# Substitutions in an antibody Fv against Rhabditida glutaredoxin

The target is glutaredoxin from Rhabditida: MFMKGTQQEPMCGFSRNVKLILDFHNVKFKDYNVLEDAELREGIKVYSEWPTIPQVYVKSEFVGGCDILVEMHKEGEISDFFDSKGIPNKYGKKD

The starting Fv, numbered sequentially along each chain: VH: QVQLQESGPGLVKPSQTLSLTCTVSAYYMRRPGSLNWIRQHPGKGLEWIGYIISTGITLYNPSLKSRVTISRDTSKNQFSLKLSSVTAADTAVYYCARLSGSPDKYSWGQGTTLTVSS VL: DIQMTQSPSSLSASVGDRVTITCRASQNIDDNLAWYQQKPGKVPKPLIYSTSKLHSGVPSRFSGSGSGTDFTLTISSLQPEDVATYFCHQPIANPYTFGAGTKLELK

Structure prediction before any mutation:
Amino acid sequence: MFMKGTQQEPMCGFSRNVKLILDFHNVKFKDYNVLEDAELREGIKVYSEWPTIPQVYVKSEFVGGCDILVEMHKEGEISDFFDSKGIPNKYGKKD
Amino acid sequence: QVQLQESGPGLVKPSQTLSLTCTVSAYYMRRPGSLNWIRQHPGKGLEWIGYIISTGITLYNPSLKSRVTISRDTSKNQFSLKLSSVTAADTAVYYCARLSGSPDKYSWGQGTTLTVSS
Amino acid sequence: DIQMTQSPSSLSASVGDRVTITCRASQNIDDNLAWYQQKPGKVPKPLIYSTSKLHSGVPSRFSGSGSGTDFTLTISSLQPEDVATYFCHQPIANPYTFGAGTKLELK
Repeated sequence: MFMKGTQQEPMCGFSRNVKLILDFHNVKFKDYNVLEDAELREGIKVYSEWPTIPQVYVKSEFVGGCDILVEMHKEGEISDFFDSKGIPNKYGKKD
Repeated sequence: QVQLQESGPGLVKPSQTLSLTCTVSAYYMRRPGSLNWIRQHPGKGLEWIGYIISTGITLYNPSLKSRVTISRDTSKNQFSLKLSSVTAADTAVYYCARLSGSPDKYSWGQGTTLTVSS
Repeated sequence: DIQMTQSPSSLSASVGDRVTITCRASQNIDDNLAWYQQKPGKVPKPLIYSTSKLHSGVPSRFSGSGSGTDFTLTISSLQPEDVATYFCHQPIANPYTFGAGTKLELK
């Protein structure tokens, strides 16, 4: 996840919300703090063509920002989504 | 350069389903930027309807969610809006628009007027 | 829903005047605030993104400032071609929302 701050210290409410959703589902993720690297912050928006931070990637594919992840959480879709990507999660299929 | 073009019927009767289509270049159909529907009521502000992204994930305005479907057809370079059970309140200019992330902007189609009338 | 409240709803100003338009978000949106210009019969045109960043081709007399919930669009010296309606917009939270607009006219 590209975020403002780190998963230990989120620096904006939008990044914190996504971190909390992923933590609730026990989804392991690597964080990249765009506040420490202006070239990274600008470069990820160019690469993704997505205007906002945070940004979540699964196996190098852009999945969404805060708005998508919050909506998926509200609809109970997070576990099935990560299962479909083969990502271990708390409520997903065990194998 | 992003080019977007709306097409649709122009006039729809109350209770029918509105169906609009936006044609987008093949390149931008596969990009992560969102493909949006936005409408502007006569003499009023803009209302965001929803979007679809290249993976097929959709997001809808909660006020319209029960009546809205946004879909894409990559083989035709199109994405579409369906709005069911229309009323006079749905009369507006409908825009398709792509939101990009560098720079952060909508690239708008020319808009198409939809009138809901008996 | 994050409401975007613009003030004033309309104003008249003379060529050369400094014009200030405000936008208040009902919740913190950090710097995720854009400004659009719309002339009658035209599609909205992007002016500013990320609160203060000017889009290419936008005259330097336009500037944006603010953070969190309170944002301002400023035209340092009004020109005749700046007659339009101006909208603020947040593209960070569902639903994405626009301000009701500020109609700017010449005296």

All structures and binding effects described here are computed predictions, not measurements.

## VH Tyr51→Trp and VL Ile92→Val

This pair gives a large predicted loss against the starting design, which remains the baseline. VH Tyr51 originally packs against target Trp50 and Ile68 and hydrogen-bonds to Asp67, while VL Ile92 rests on target Phe14 and Thr52. Tryptophan lacks the hydroxyl and valine offers less nonpolar surface. Either could matter, but the new complex cannot be modelled reliably.

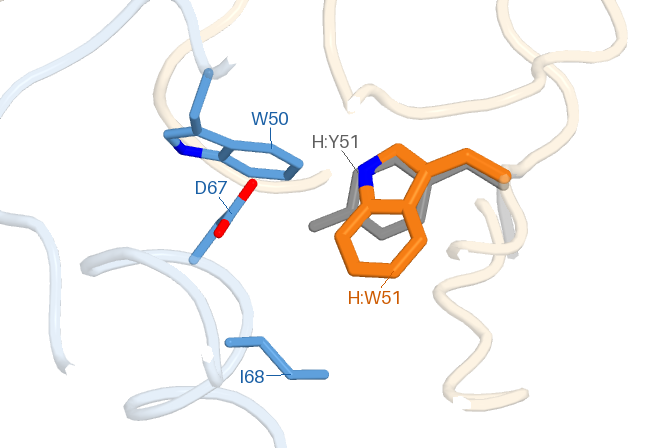
VH Tyr51→Trp near target Trp50, Asp67 and Ile68, with the old side chain gray, the new one orange and target residues blue. Here and below, any dashes link polar atoms that lie close in one sampled model; the text follows the consensus of the predictions, so the two can differ.

## VH Pro32→Gln, Tyr51→Phe, Arg98→Tyr and Leu99→Ile

Predicted binding is essentially unchanged, and the baseline stays. VH Phe51 keeps the packing on target Trp50 and Ile68 but loses the bond to Asp67. VH Gln32 gives up proline's contacts with target Ser48 and Phe62, and VH Ile99 loses the packing on Pro51. Target Glu49 trades its salt bridge with VH Arg98 for hydrogen bonds with Tyr98, Ser100 and the Gln32 backbone, which may offset the losses.

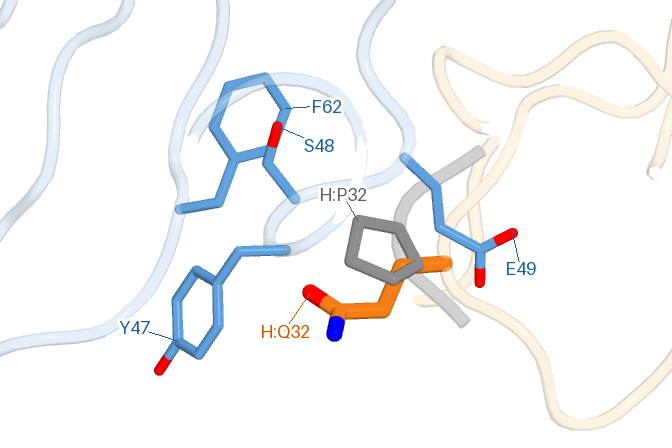
VH Pro32→Gln near target Tyr47, Ser48, Glu49 and Phe62.

## VH Arg98→Leu and Asp104→Ile; VL Asp30→Asn and Ile92→Tyr

These substitutions are expected to reduce affinity sharply and are dropped. Nonpolar residues cannot reproduce the salt bridges from VH Arg98 to target Glu49 and from VH Asp104 to target Lys45. Both VL substitutions also alter residues lying against target Phe14. With no dependable pose, the cause remains open.

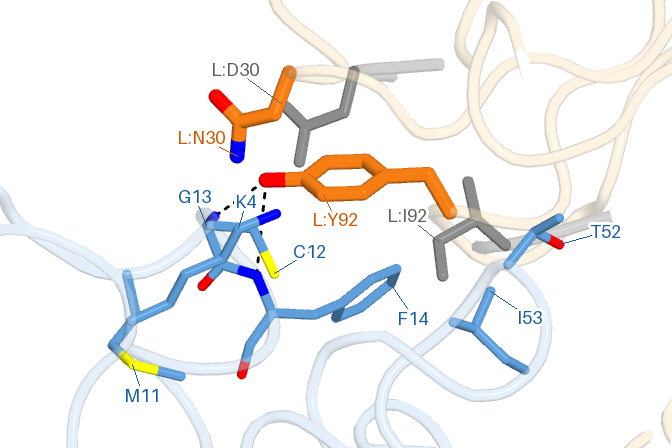
VL Ile92→Tyr and Asp30→Asn near target Lys4, Phe14 and Thr52.

## VH Tyr51→Leu, Ile53→Thr, Ser100→Val and Ser102→Gly

This set is predicted to be harmless but brings no advantage, so it is not kept. VH Leu51 holds only target Trp50, VH Thr53 loses its packing there, and VH Gly102 loses serine's packing on target Lys45 and Val46. VH Val100 stays peripheral. Possible compensation comes from VH Ile57 and Leu59 reaching target Met72 and Ile68, respectively, and from a backbone bond between VH Gly33 and target Ser48.

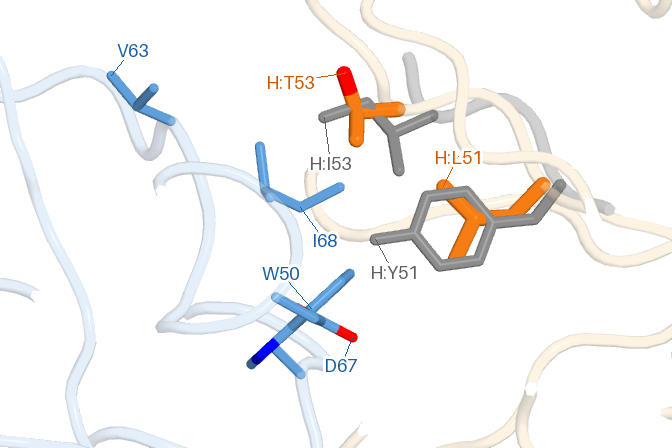
VH Tyr51→Leu and Ile53→Thr near target Trp50, Val63, Asp67 and Ile68.

## VH Ile53→Pro, Leu99→Ile and Ser102→Thr; VL Ile92→Val

Predicted binding is greatly reduced, leaving the baseline in place. The original VH residues pack against target Trp50, Pro51 and the Lys45–Val46 pair, respectively. Proline could distort CDR-H2, and valine may cover target Phe14 less well, but the pose is too uncertain to confirm either idea.

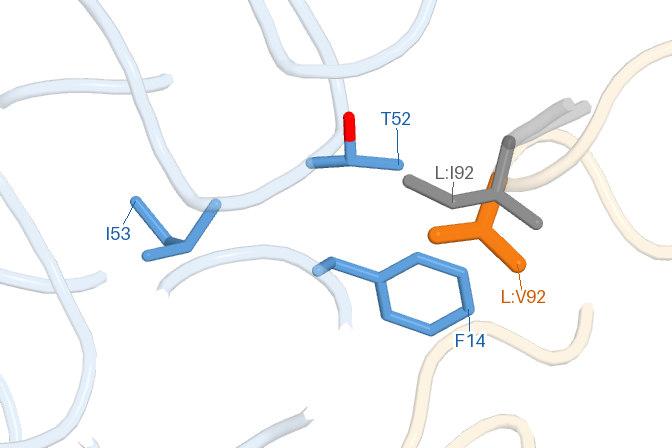
VL Ile92→Val near target Phe14, Thr52 and Ile53.

## VH Leu35→Phe and Tyr106→Gln; VL Ile92→Val

The result is a predicted loss, and the design is set aside. Neither original VH residue touches the target consistently, so only VL Ile92→Val alters a direct contact. That points toward the packing on target Phe14 and Thr52, although no reliable pose emerges and the VH substitutions could disturb loop support.

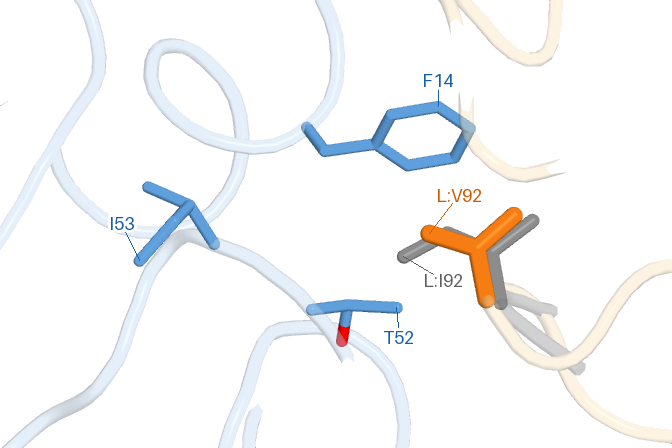
VL Ile92→Val beside target Phe14 and Thr52.

## VH Gly33→Pro; VL Asp31→Ser, Ser50→Gly and Tyr96→Phe

This combination is predicted to be very harmful and is not retained. It removes the charge that pairs VL Asp31 with target Lys4 and Arg41, and the hydroxyl that bonds VL Tyr96 to target Asp67. VH Gly33 and VL Ser50 only graze the target, though replacing them could alter backbone flexibility. The new arrangement is unresolved.

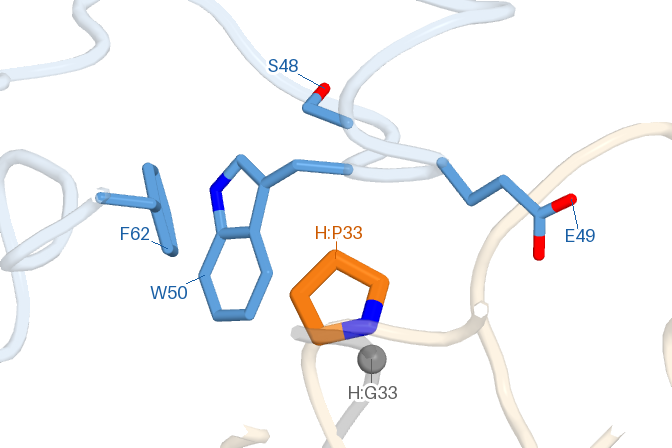
VH Gly33→Pro near target Ser48, Glu49, Trp50 and Phe62.

## VH Ile57→Arg and Ser100→Gly

The pair yields a predicted gain and becomes the baseline. VH Arg57 preserves isoleucine's packing on target Ile68, extends to Met72 and forms a salt bridge with Glu77. Arginine suits this helical surface because its aliphatic stem can cover nonpolar residues while its tip reaches an acid. VH position 100 still just brushes target Glu49 and Pro51, making Arg57 the likelier contributor, although it is not tested alone.

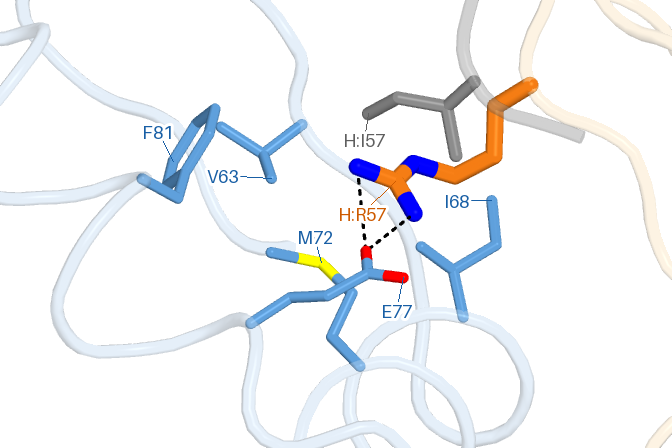
VH Ile57→Arg near target Ile68, Met72 and Glu77.

## VH Ser34→Leu and Leu59→Tyr; VL Ser50→Gly and Ile92→Gln

A large predicted loss follows, and the new baseline stands. Larger side chains replace VH Ser34, beside target Trp50, and VH Leu59, against target Asp67 and Glu71. VL Gln92 brings a polar amide to the position facing target Phe14, while VL Ser50 has little contact to lose. Crowding or weaker hydrophobic packing is plausible, but no trustworthy pose distinguishes them.

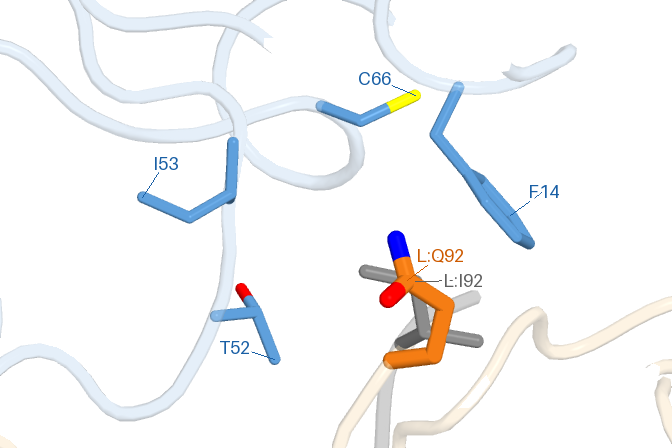
VL Ile92→Gln near target Phe14, Thr52, Ile53 and Cys66.

## VH Arg57→Ile and Gly100→Ser; VL Asn32→Asp and Ile92→Val

Affinity is expected to fall steeply, so the baseline is kept. The VH substitutions restore the starting residues, removing the side chain that reaches target Met72 and Glu77. In VL, position 32 gains a charge near target Lys4 and position 92 shrinks beside target Phe14. Unlike the starting design, this one cannot be placed with confidence, which implicates one or both VL substitutions.

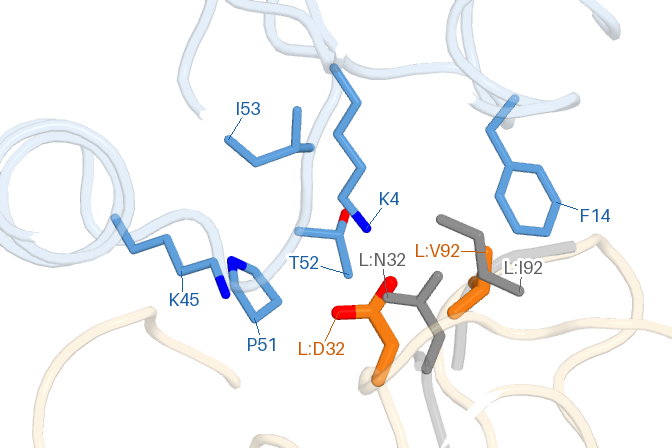
VL Ile92→Val and Asn32→Asp near target Lys4, Phe14 and Thr52.

## VH Tyr51→His; VL Pro91→His and Ile92→Asn

Predicted binding is much reduced, and none of these is carried forward. Polar residues replace hydrophobic contacts at both VH Tyr51, against target Trp50 and Ile68, and VL Ile92, against target Phe14. VL Pro91 only skims target Thr52 but may help shape CDR-L3. These explanations are tentative because the binding geometry is uncertain.

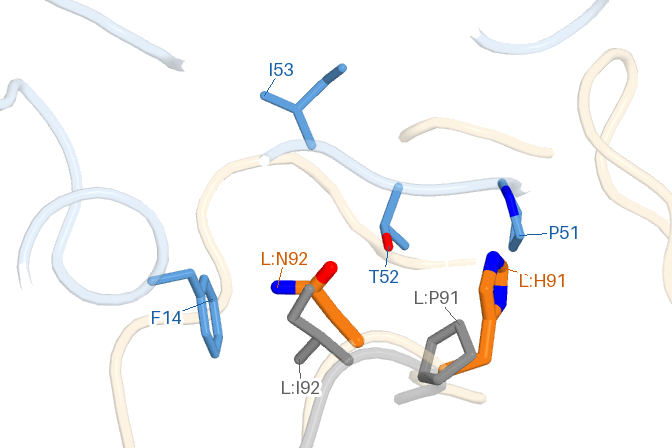
VL Ile92→Asn and Pro91→His near target Phe14, Pro51, Thr52 and Ile53.

## VH Arg57→Tyr, Leu59→Phe and Asp104→Tyr

These aromatic substitutions are predicted to be strongly harmful and are discarded. They remove the charges pairing VH Arg57 with target Glu77 and VH Asp104 with target Lys45. A rigid ring may also fit less well than VH Leu59 against target Asp67 and Glu71, though modelling gives no firm pose to check.

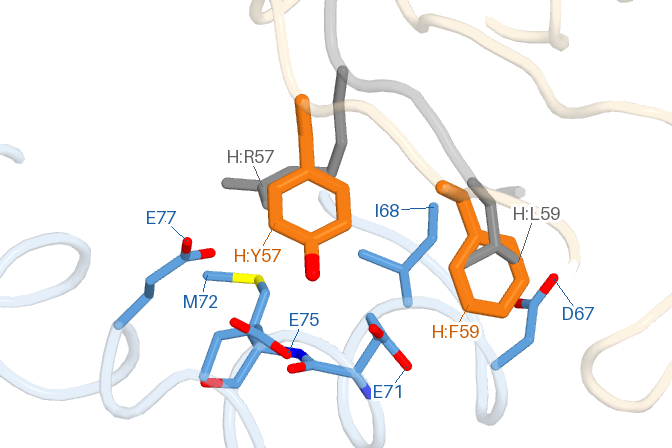
VH Arg57→Tyr and Leu59→Phe near target Asp67, Ile68, Glu71, Met72 and Glu77.

## VH Gly100→Ser and Asp104→Glu; VL Asn32→Asp

Predicted binding is improved, and this design becomes the baseline. The contacts do not explain why. VH Glu104 keeps the packing on target Pro51 but loses the Lys45 salt bridge, and VH Gly101 loses its backbone bond to target Glu49. VH Ser100 and VL Asp32 touch the target only lightly, although the added acid might complement nearby target Lys4. Both also occur in the earlier design carrying VH Arg57→Ile and VL Ile92→Val, so neither is inherently incompatible with this interface.

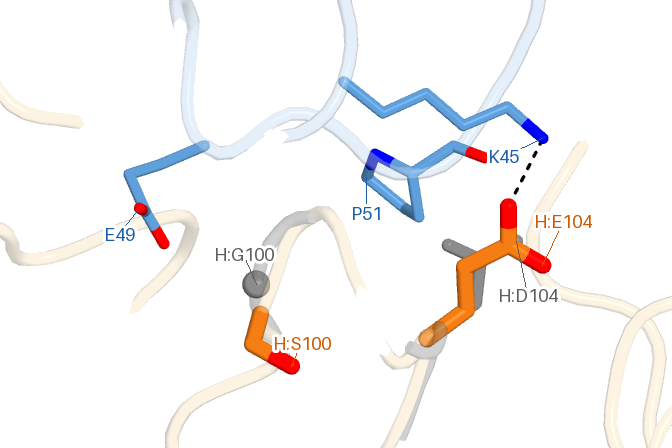
VH Asp104→Glu and Gly100→Ser near target Lys45, Glu49 and Pro51.

## VH Ser100→Arg and Gly101→Tyr; VL Ile92→Lys and Ala93→Phe

The outcome is a large predicted loss, and the baseline is retained. Small VH residues bordering target Glu49 and Pro51 become bulky, as does VL Ala93 beside target Phe14. VL Lys92 adds a charge at a hydrophobic contact. Crowding and charge burial are both possible, but the complex has no well-defined pose.

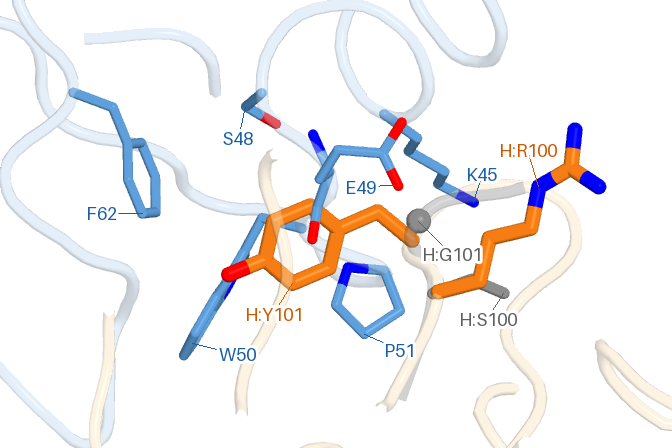
VH Gly101→Tyr and Ser100→Arg, laid onto the baseline's pose, near target Lys45, Glu49, Trp50 and Pro51.

## VH Met29→Ile, Arg31→Ser and Ile53→Leu; VL His55→Gln

Together these are expected to enhance affinity and form the new baseline. VH Ser31 gives up arginine's packing and salt bridge with target Glu49, while the VH Gly101 backbone regains a hydrogen bond to that residue. VH Leu53 maintains the packing on target Trp50. VH position 29 and VL position 55 make no persistent contact before or after. A smaller residue at VH position 31 may let the loops settle, but no single substitution can be credited.

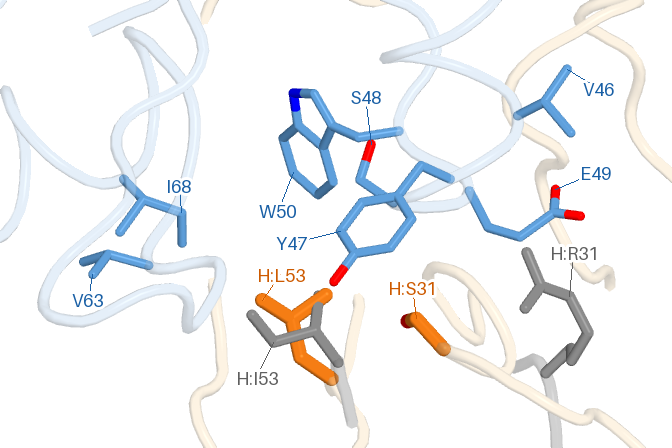
VH Arg31→Ser and Ile53→Leu near target Ser48, Glu49 and Trp50.

## Resulting design and interface preferences

The best design overall combines VH Met29→Ile, Arg31→Ser, Ile53→Leu, Ile57→Arg and Asp104→Glu with VL Asn32→Asp and His55→Gln. Its predicted binding is far better than that of the start, and its interface is modelled with confidence.

Its sequence is: VH: QVQLQESGPGLVKPSQTLSLTCTVSAYYIRSPGSLNWIRQHPGKGLEWIGYILSTGRTLYNPSLKSRVTISRDTSKNQFSLKLSSVTAADTAVYYCARLSGSPEKYSWGQGTTLTVSS VL: DIQMTQSPSSLSASVGDRVTITCRASQNIDDDLAWYQQKPGKVPKPLIYSTSKLQSGVPSRFSGSGSGTDFTLTISSLQPEDVATYFCHQPIANPYTFGAGTKLELK

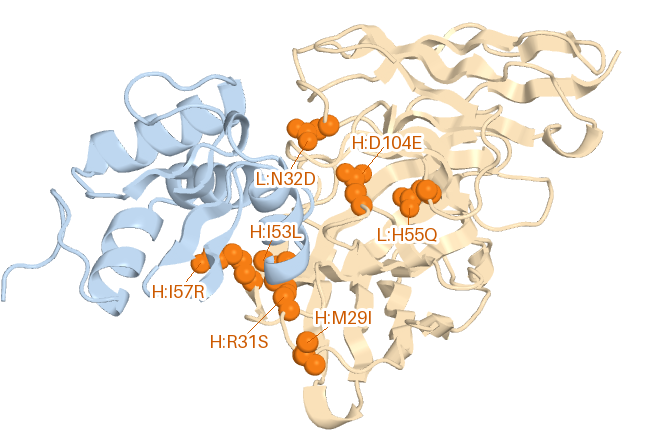
The whole final complex, with the target pale blue, the Fv pale orange and side chains that differ from the start as orange spheres.

The predictions favor hydrophobic packing framed by complementary charges. VL Ile92 covers target Phe14 and Thr52, and every design replacing it, even with valine, shows a predicted loss, though always alongside other substitutions. VH Tyr51 and Leu53 cover target Trp50, while VH Leu99 and Glu104 rest on target Pro51. Phenylalanine and leucine are tolerated at VH position 51 in combination with other substitutions, suggesting that nonpolar contact matters more there than the hydroxyl.

The target's acidic residues favor basic or hydrogen-bonding partners: VH Arg57 for Glu77, VH Lys65 for Glu71 and Glu75, VH Arg98 and the Gly101 backbone for Glu49, VL Lys53 and VH Ser102 for Glu42, and VH Tyr51 and VL Tyr96 for Asp67. Target Lys4 pairs with VL Asp30 and Asp31, and the latter also reaches target Arg41. Not every salt bridge is needed, since those of VH Arg31 and Asp104 disappear in designs with predicted gains.

On evidence from combined substitutions, the predictions argue against replacing VL Ile92, placing aromatics at VH positions 59, 101 or 104, introducing proline at VH positions 33 or 53, and removing the charge from VL Asp31 or the long basic side chain from VH position 57.